# Changing an antibody interface against a peptidyl-tRNA hydrolase

The starting design was an antibody Fv modelled against a peptidyl-tRNA hydrolase from Parachela. All structures and shifts in binding described here were computed, not measured.

Target sequence: MSAAQRGLYPTSDFVPKAECLRELTGMGFDQETCIQALFYTGNNNTDAAVSWVFDNQGMSPQVGGMLRAGNPAGDWGGIVADGECKMVIVVNSALKMSPGKIAAQSAHAAIGAYRMIWESDGSAGNEQKSWLRKWEMDGETTIVLSGDDAPHLESLEQRAKDRGLVVLIVSDAGRTEVASGAKTALCIFGEKDKVDSITRSLQVFR

Starting design: VH: QVQLLESGAELARPGASVKLSCKASGYTFTSYDMQWVRQRPGQGLEWIGAINPKYGTTRYSQKFKGKATLTADTSSSTASMQLSSLASEDSAVYYCARLTDPRHYWGQGTSVTVSS VL: DIQMTQSPSSLSASLGGKVTITCKANQDIGNELAWYQHKPGKGPRLLIYYAKFLKSGISSRFSGSGSGRDYSFSISNLEPEDAATYYCLQLEDFPLTFGGGTKLEIK

Predicted starting complex, target first:
Amino acid sequence: MSAAQRGLYPTSDFVPKAECLRELTGMGFDQETCIQALFYTGNNNTDAAVSWVFDNQGMSPQVGGMLRAGNPAGDWGGIVADGECKMVIVVNSALKMSPGKIAAQSAHAAIGAYRMIWESDGSAGNEQKSWLRKWEMDGETTIVLSGDDAPHLESLEQRAKDRGLVVLIVSDAGRTEVASGAKTALCIFGEKDKVDSITRSLQVFR
Amino acid sequence: QVQLLESGAELARPGASVKLSCKASGYTFTSYDMQWVRQRPGQGLEWIGAINPKYGTTRYSQKFKGKATLTADTSSSTASMQLSSLASEDSAVYYCARLTDPRHYWGQGTSVTVSS
Amino acid sequence: DIQMTQSPSSLSASLGGKVTITCKANQDIGNELAWYQHKPGKGPRLLIYYAKFLKSGISSRFSGSGSGRDYSFSISNLEPEDAATYYCLQLEDFPLTFGGGTKLEIK
Repeated sequence: MSAAQRGLYPTSDFVPKAECLRELTGMGFDQETCIQALFYTGNNNTDAAVSWVFDNQGMSPQVGGMLRAGNPAGDWGGIVADGECKMVIVVNSALKMSPGKIAAQSAHAAIGAYRMIWESDGSAGNEQKSWLRKWEMDGETTIVLSGDDAPHLESLEQRAKDRGLVVLIVSDAGRTEVASGAKTALCIFGEKDKVDSITRSLQVFR
Repeated sequence: QVQLLESGAELARPGASVKLSCKASGYTFTSYDMQWVRQRPGQGLEWIGAINPKYGTTRYSQKFKGKATLTADTSSSTASMQLSSLASEDSAVYYCARLTDPRHYWGQGTSVTVSS
Repeated sequence: DIQMTQSPSSLSASLGGKVTITCKANQDIGNELAWYQHKPGKGPRLLIYYAKFLKSGISSRFSGSGSGRDYSFSISNLEPEDAATYYCLQLEDFPLTFGGGTKLEIK
């Protein structure tokens, strides 16, 4: 795991402020997420911590809490992963895509990754399906982040592959004569701690 | 444009302390660790340590524990390194750096000379 | 701690030629490796990140490869401006560690 990319994390002696932690967990966020949020936002302001979670998790606590509160339809007879899972979509900012194009390319990335998991076979495919089931049950946490350009997206793709994550890079068939197969968006999916180790330093797309 | 602007050259006597600064601009200072690296005359690059500017969390190379102290001032976007109990072997060029892919940034280097 | 062994320590080559520099880690570093060019009086210049990806604006004459513990860096079609000291840096774990450096001279 890249020390320089993921930065300096909370040490084991970080003590979250109990009032803030209780308030955040009461909103439906899991305890580990709340501890990270309090660490990165100064351990004294629940509103700042909630804002951090939205910037890094892509979900409201109301929706997540309802889904985690035992929707039986989300557990359809497969093995479910033990730990949290996360989807990140990295957008190629150099292409200066319109908001509508970004939305479409992000959807292609998410759907493509989802389909790839369901079409996969063997023990690796079974593990990926277990991640997908956990992610669905927990409210489908998704964050859209900014990547610099195509080489940057490709480096993130390779880093994700090296860590055994699900990864799909979207190429636009593009009708420009000078650029074919432009790399527009990248989906990275899997266990939250591994996804975070790759994407923590990226800025939220704006 | 991202820029790391280091403080000027230092001349110090043995046993003294100096404080080197690195002013960051062109990016959100609190979102990235700041690394410190040195190069002694005729030697390679050595990592000294890193600081998370938002929370002040630090990590040091074992060689520099007790020698270097890293701090960050978020209001001025400035990382600092204090070198204590200076000796002739502390004479070197000192760099600050942001080493997050896909673009790494380095200061121009600060020369520290300890006259024996 | 991760130790990086860089070879050779110095190298002399002709214009238009090709050189290769290696770095070996004492443990698997998962491609978390950068290659730098360093000239006197300047800060190090990033050439390659994550073992093989060319930094934006850097000539494709520079390339990187390798995996696990064993990494290579090459310069093709050598130019006079390539005279410098080159370093690998592992970024996998603290403490971050550099290779010993390779001084390249152009004849």

Numbering runs sequentially along each chain rather than following an antibody scheme. Binder residues are marked heavy or light, and all others belong to the target.

The Fv sat across two patches. Along the target's N-terminal segment, light L91 and E92 made backbone hydrogen bonds with A3, while heavy D33, N52 and T57 and light F94 gathered around L8. On a neighbouring helix, light Y49, Y50 and F53 lay against the stretch from E154 to R163, and heavy D101 and light E32 formed salt bridges with R159. This design was the first baseline.

## Step 1: light G30→L

Light G30, in CDR-L1, had no steady contact with the target. With leucine there, the design was predicted to bind more tightly and became the baseline.

The leucine only grazed R163, perhaps covering a little of its aliphatic stem. Elsewhere, light L91 gained a backbone hydrogen bond with A4, and heavy Y55 moved from Y40 to Y9 and P10, so the benefit may have been partly indirect.

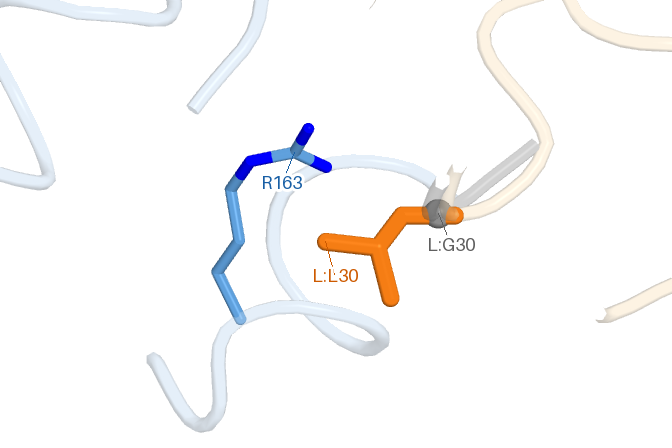
Light G30→L beside R163, with the old side chain gray, the new one orange and target residues blue. In every panel, a dashed line is a polar contact in that particular model; the text follows the consensus of the predictions, so the two can differ.

## Step 2: heavy N52→L and light Y50→D

Heavy N52, in CDR-H2, packed against L8 and hydrogen-bonded to its backbone. Light Y50, in CDR-L2, lay on Q158 and R159 and hydrogen-bonded to D162 and R163. The double variant was predicted to bind far more weakly and was dropped.

It could not be placed with confidence. Leucine cannot make the asparagine's side-chain hydrogen bond, and aspartate replaces a broad ring with a charge that D162 might repel. Either change could have been responsible.

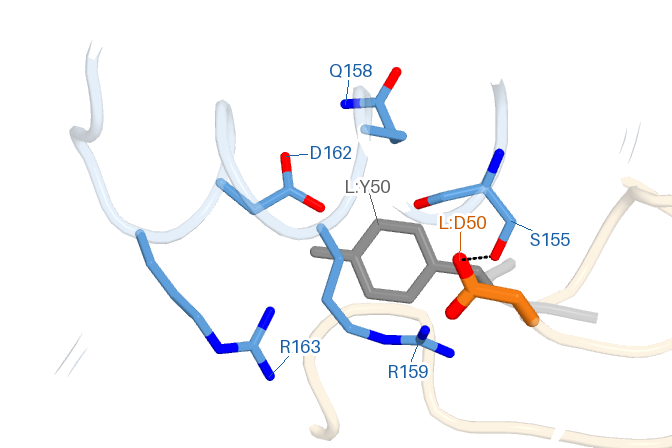
Light Y50→D with S155, Q158, R159, D162 and R163.

## Step 3: heavy K54→E and light E32→D

Heavy K54, in CDR-H2, had no settled partner. Light E32, in CDR-L1, packed on and hydrogen-bonded to S2 and formed salt bridges with R159 and R163. Tighter binding was predicted, and both changes entered the baseline.

Heavy E54 just brushed Y9. Light D32 kept the S2 hydrogen bond and the R159 bridge, though not the R163 bridge in this model, and heavy T57 gained a hydrogen bond to the L8 backbone. The shorter acid apparently still suited this basic patch, but neither change can be credited alone.

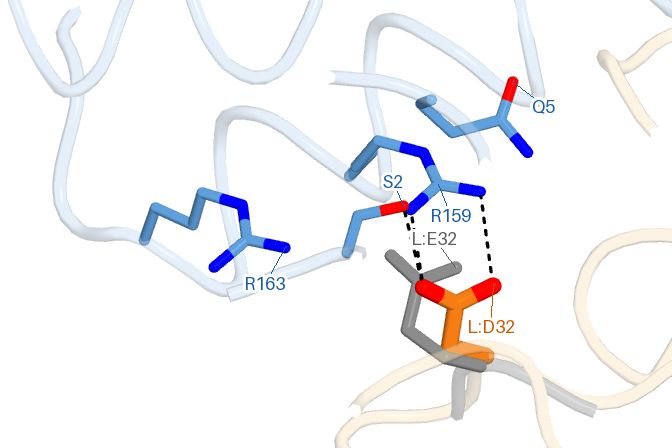
Light E32→D with S2, Q5, R159 and R163.

## Step 4: light Y49→F and light F53→L

Light Y49, a framework residue, rested on S155 and by now hydrogen-bonded to the H152 backbone. Light F53, in CDR-L2, covered E154, S155 and Q158. This variant was predicted to bind much more weakly, so the baseline stood.

No reliable pose emerged. Although both changes look conservative, one removed a bonding hydroxyl and the other a flat ring, and the fit against the helix probably depended on at least one.

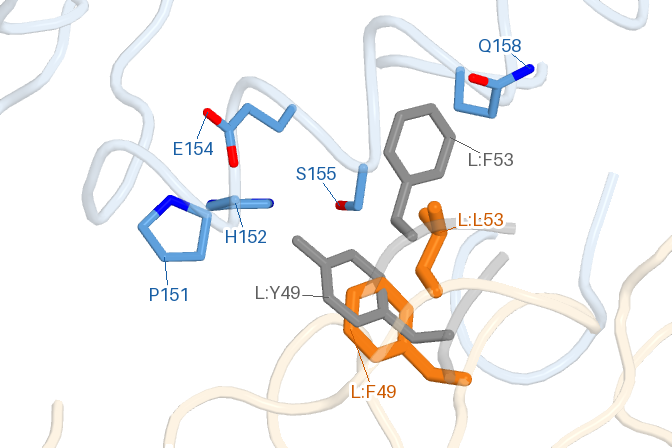
Light Y49→F and light F53→L with P151, H152, E154, S155 and Q158.

## Step 5: heavy T100→R

Heavy T100, in CDR-H3, lightly touched A4, Q5 and S201. Arginine was predicted to weaken binding and was not kept.

It packed on Q5 and S201, but formed no salt bridge. Confining a long, charged side chain without a countercharge may have cost more than the packing returned.

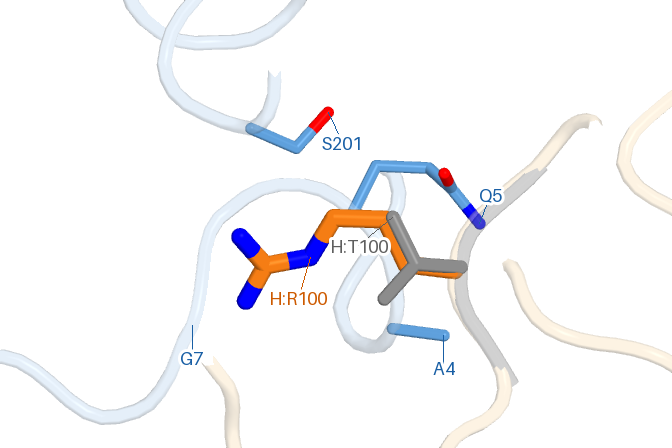
Heavy T100→R with A4, Q5, G7 and S201.

## Step 6: heavy T57→I

Heavy T57, in CDR-H2, packed on L8 and hydrogen-bonded to its backbone. The isoleucine variant was predicted to bind more tightly and took over as the baseline.

Isoleucine gave up the hydrogen bond but spread across L8, Y9, P10 and Q31. Heavy Y55 reached V15 and heavy T58 hydrogen-bonded to Q31, while heavy D101 lost its packing on Q5 and light D32 its bond to S2. Covering the largely nonpolar stretch from L8 to P10 probably outweighed those losses.

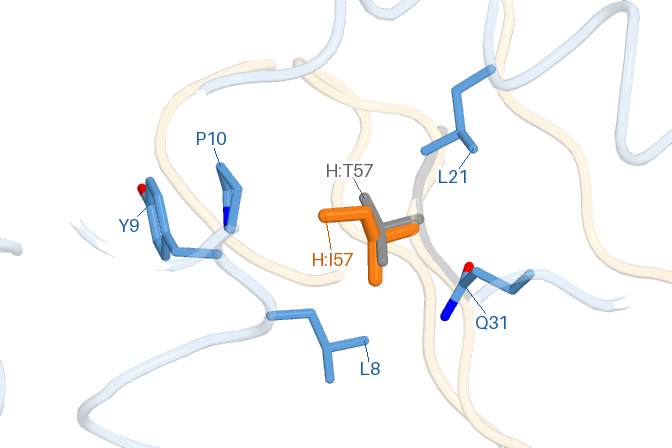
Heavy T57→I with L8, Y9, P10, L21 and Q31, the old binder laid onto the new pose.

## Step 7: heavy S31→Y

Heavy S31, in CDR-H1, made only glancing contact with Y9. With tyrosine, predicted binding was about the same, and the serine stayed.

The ring packed on Q203. A contact with a flexible, polar side chain at the interface's edge may simply have been worth little.

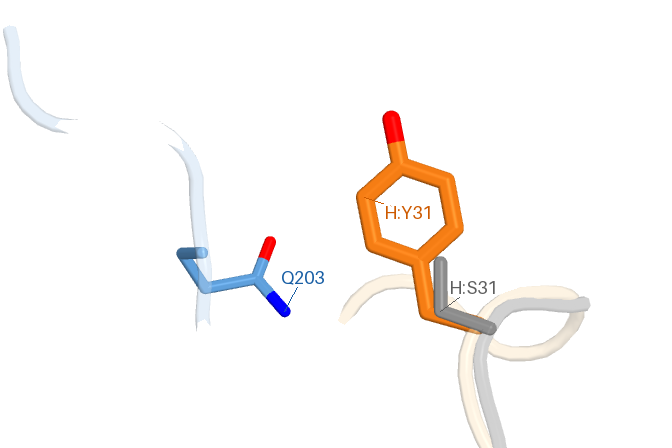
Heavy S31→Y beside Q203.

## Step 8: heavy D33→E and light E92→D

Heavy D33, in CDR-H1, packed on G7 and L8 and hydrogen-bonded to the L8 backbone. Light E92, in CDR-L3, packed on M1, made hydrogen bonds along the backbone from M1 to A3 and now bridged to R163. The pair was predicted to bind more weakly and was set aside.

The pose shifted, neither new acid held a steady contact, and heavy N52 let go of L8. Both charges were preserved, which suggests that side-chain length mattered at one or both sites.

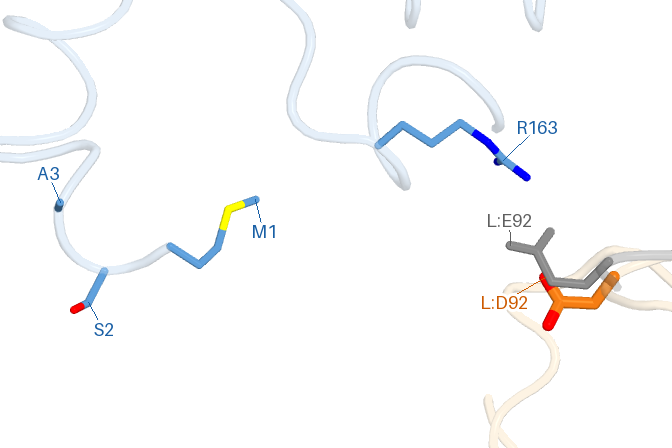
Light E92→D with M1, S2, A3 and R163.

## Step 9: heavy I57→V and light F94→N

Heavy I57 covered L8, Y9, P10 and Q31, while light F94, in CDR-L3, packed on A3 and L8. Weaker binding was predicted, leaving the baseline in place.

Neither replacement kept a steady contact, and the links from heavy Y55 to V15 and heavy T58 to Q31 disappeared. Both changes took nonpolar surface away from L8, a plausible shared cause.

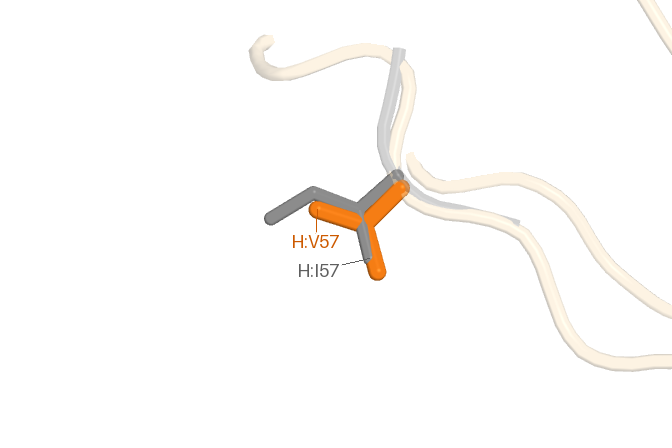
Heavy I57→V, with the old binder laid onto the new pose and no target residue close enough to draw.

## Step 10: heavy G56→L and heavy R103→Y

Heavy G56, in CDR-H2, skimmed A18, L21, R22 and Q31. Heavy R103, in CDR-H3, formed a salt bridge with D148. Together the changes were predicted to make binding weaker, and neither was retained.

Heavy Y103 packed on D148 without the charge pairing, and heavy L56 found no stable partner. Light D32 regained its bond to S2, but the V15 and Q31 contacts of heavy Y55 and T58 were lost. Leucine may have crowded a turn suited to glycine, though the lost charge could also have contributed.

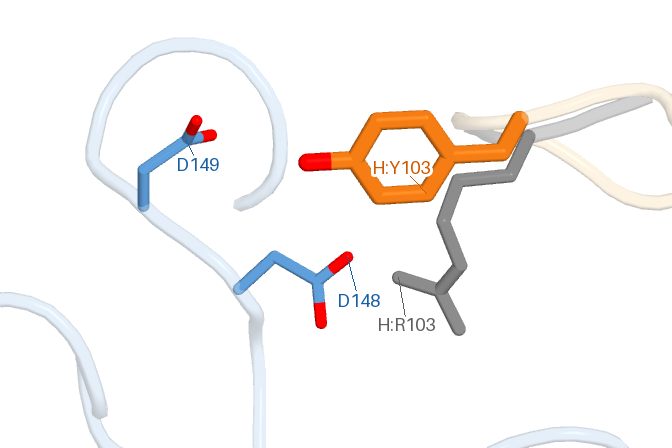
Heavy R103→Y with D148 and D149.

## Step 11: heavy N52→A

Heavy N52 still packed against L8 and hydrogen-bonded to its backbone. The alanine variant was predicted to bind more weakly and was discarded.

Alanine scarcely reached L8. Heavy D33 lost its packing on G7 and L8, and heavy Y55 left Y9. New contacts from heavy Y55 to T41, heavy I57 to F39 and heavy R59 to the Y9 backbone did not compensate. This single change suggests that the asparagine helped hold the L8 loop in register, consistent with step 2.

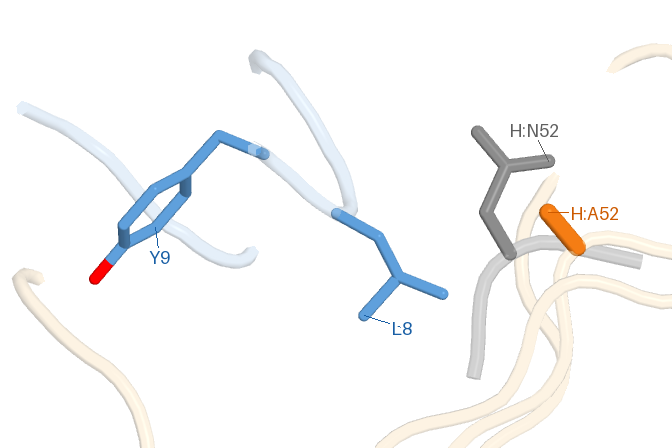
Heavy N52→A with L8 and Y9.

## Step 12: heavy S31→N and heavy R103→K

Heavy S31 still grazed Y9, and heavy R103 still paired with D148. This combination was predicted to bind more tightly and became the baseline.

Heavy N31 lightly touched Y9 and Q203, while heavy K103 kept a positive charge near D148 but only brushed it. These contacts do not explain the gain, although they suggest that the salt bridge was dispensable.

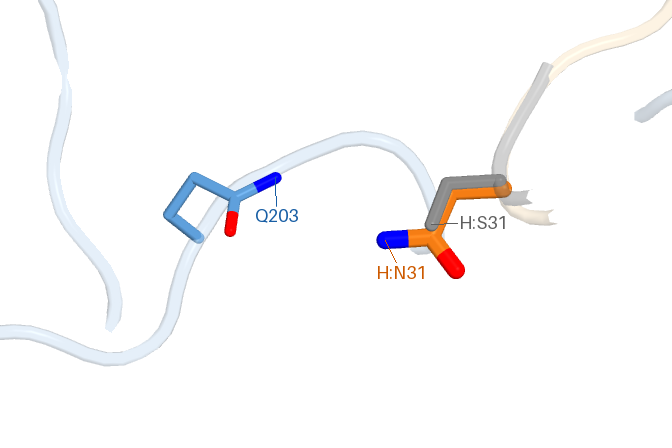
Heavy S31→N beside Q203.

## Step 13: heavy A50→M

Heavy A50, in CDR-H2, sat just within reach of L8. With methionine, the design was predicted to bind more weakly, so alanine remained.

The methionine made no lasting contact, and the pose moved. Heavy D33 and N52 lost their hydrogen bonds to the L8 backbone, and heavy Y32 lost one to Q203. There was probably too little room for the longer side chain.

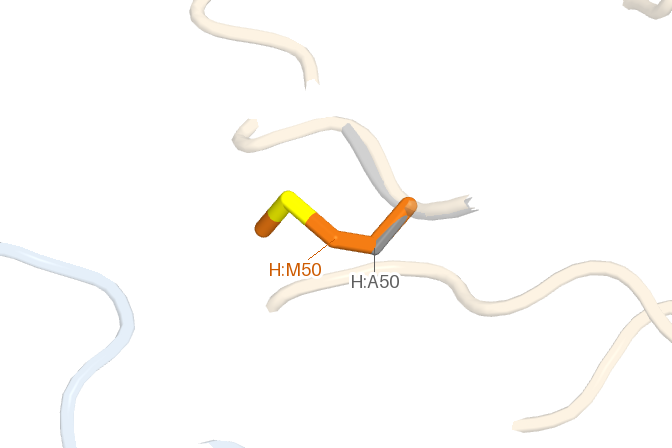
Heavy A50→M, with the old binder laid onto the new pose and no target residue close enough to draw.

## Step 14: heavy D33→P and light E92→R

Heavy D33 held G7 and L8, while light E92 bound M1 to A3 and bridged to R163. Far weaker binding was predicted, and the baseline was unchanged.

In the shifted pose, heavy P33 lay on A73, G74 and W76, and light R92 came close to the like-charged R163. Heavy Y32, heavy D101 and light L30 lost contacts with Q203, Q5 and R163, respectively. Charge repulsion and proline's inability to bond to the L8 backbone were both plausible causes.

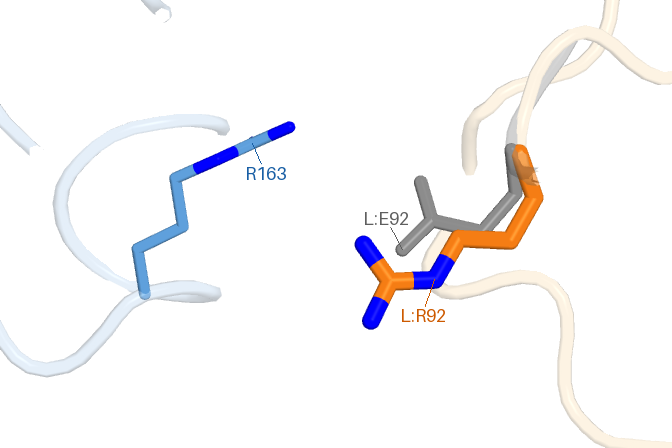
Light E92→R beside R163, with the old binder laid onto the new pose.

## The final design

The best design was the baseline from step 12, carrying heavy S31→N, K54→E, T57→I and R103→K with light G30→L and E32→D. It was predicted to bind far more tightly than the start, with a confidently modelled interface. In that model, light D32 bridged to both arginines, R159 and R163, while the Q31 contacts from step 6 were absent.

Final design: VH: QVQLLESGAELARPGASVKLSCKASGYTFTNYDMQWVRQRPGQGLEWIGAINPEYGITRYSQKFKGKATLTADTSSSTASMQLSSLASEDSAVYYCARLTDPKHYWGQGTSVTVSS VL: DIQMTQSPSSLSASLGGKVTITCKANQDILNDLAWYQHKPGKGPRLLIYYAKFLKSGISSRFSGSGSGRDYSFSISNLEPEDAATYYCLQLEDFPLTFGGGTKLEIK

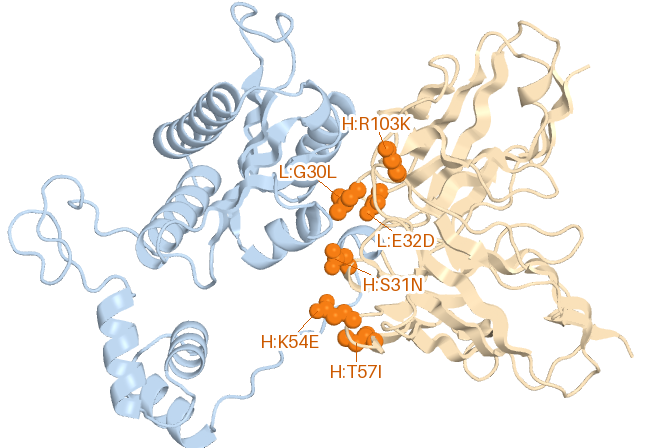
The whole final complex, target pale blue and binder pale orange, with side chains that differ from the start as orange spheres.

## What this target wants from a binder

Around L8, the predictions favor short polar side chains that bond to the target's backbone, heavy D33 and N52, flanked by nonpolar cover from heavy Y55, heavy I57 and light F94. Light L91 and E92 pair their backbones with the target's N-terminus.

On the helix, they favor the aromatic rings of light Y49, Y50 and F53, acids facing R159 and R163 at heavy D101, light D32 and light E92, and leucine at light 30 beside R163. Support for individual rings and acids is less direct, since they were changed only alongside other residues or, like heavy D101, not at all.

The predictions argue against bulk at heavy 50, arginine at heavy 100 and trimming heavy N52. Paired changes also caution against positive charge near R163, stripping nonpolar cover from L8, and assuming that an acid of a different length will reach the same partners.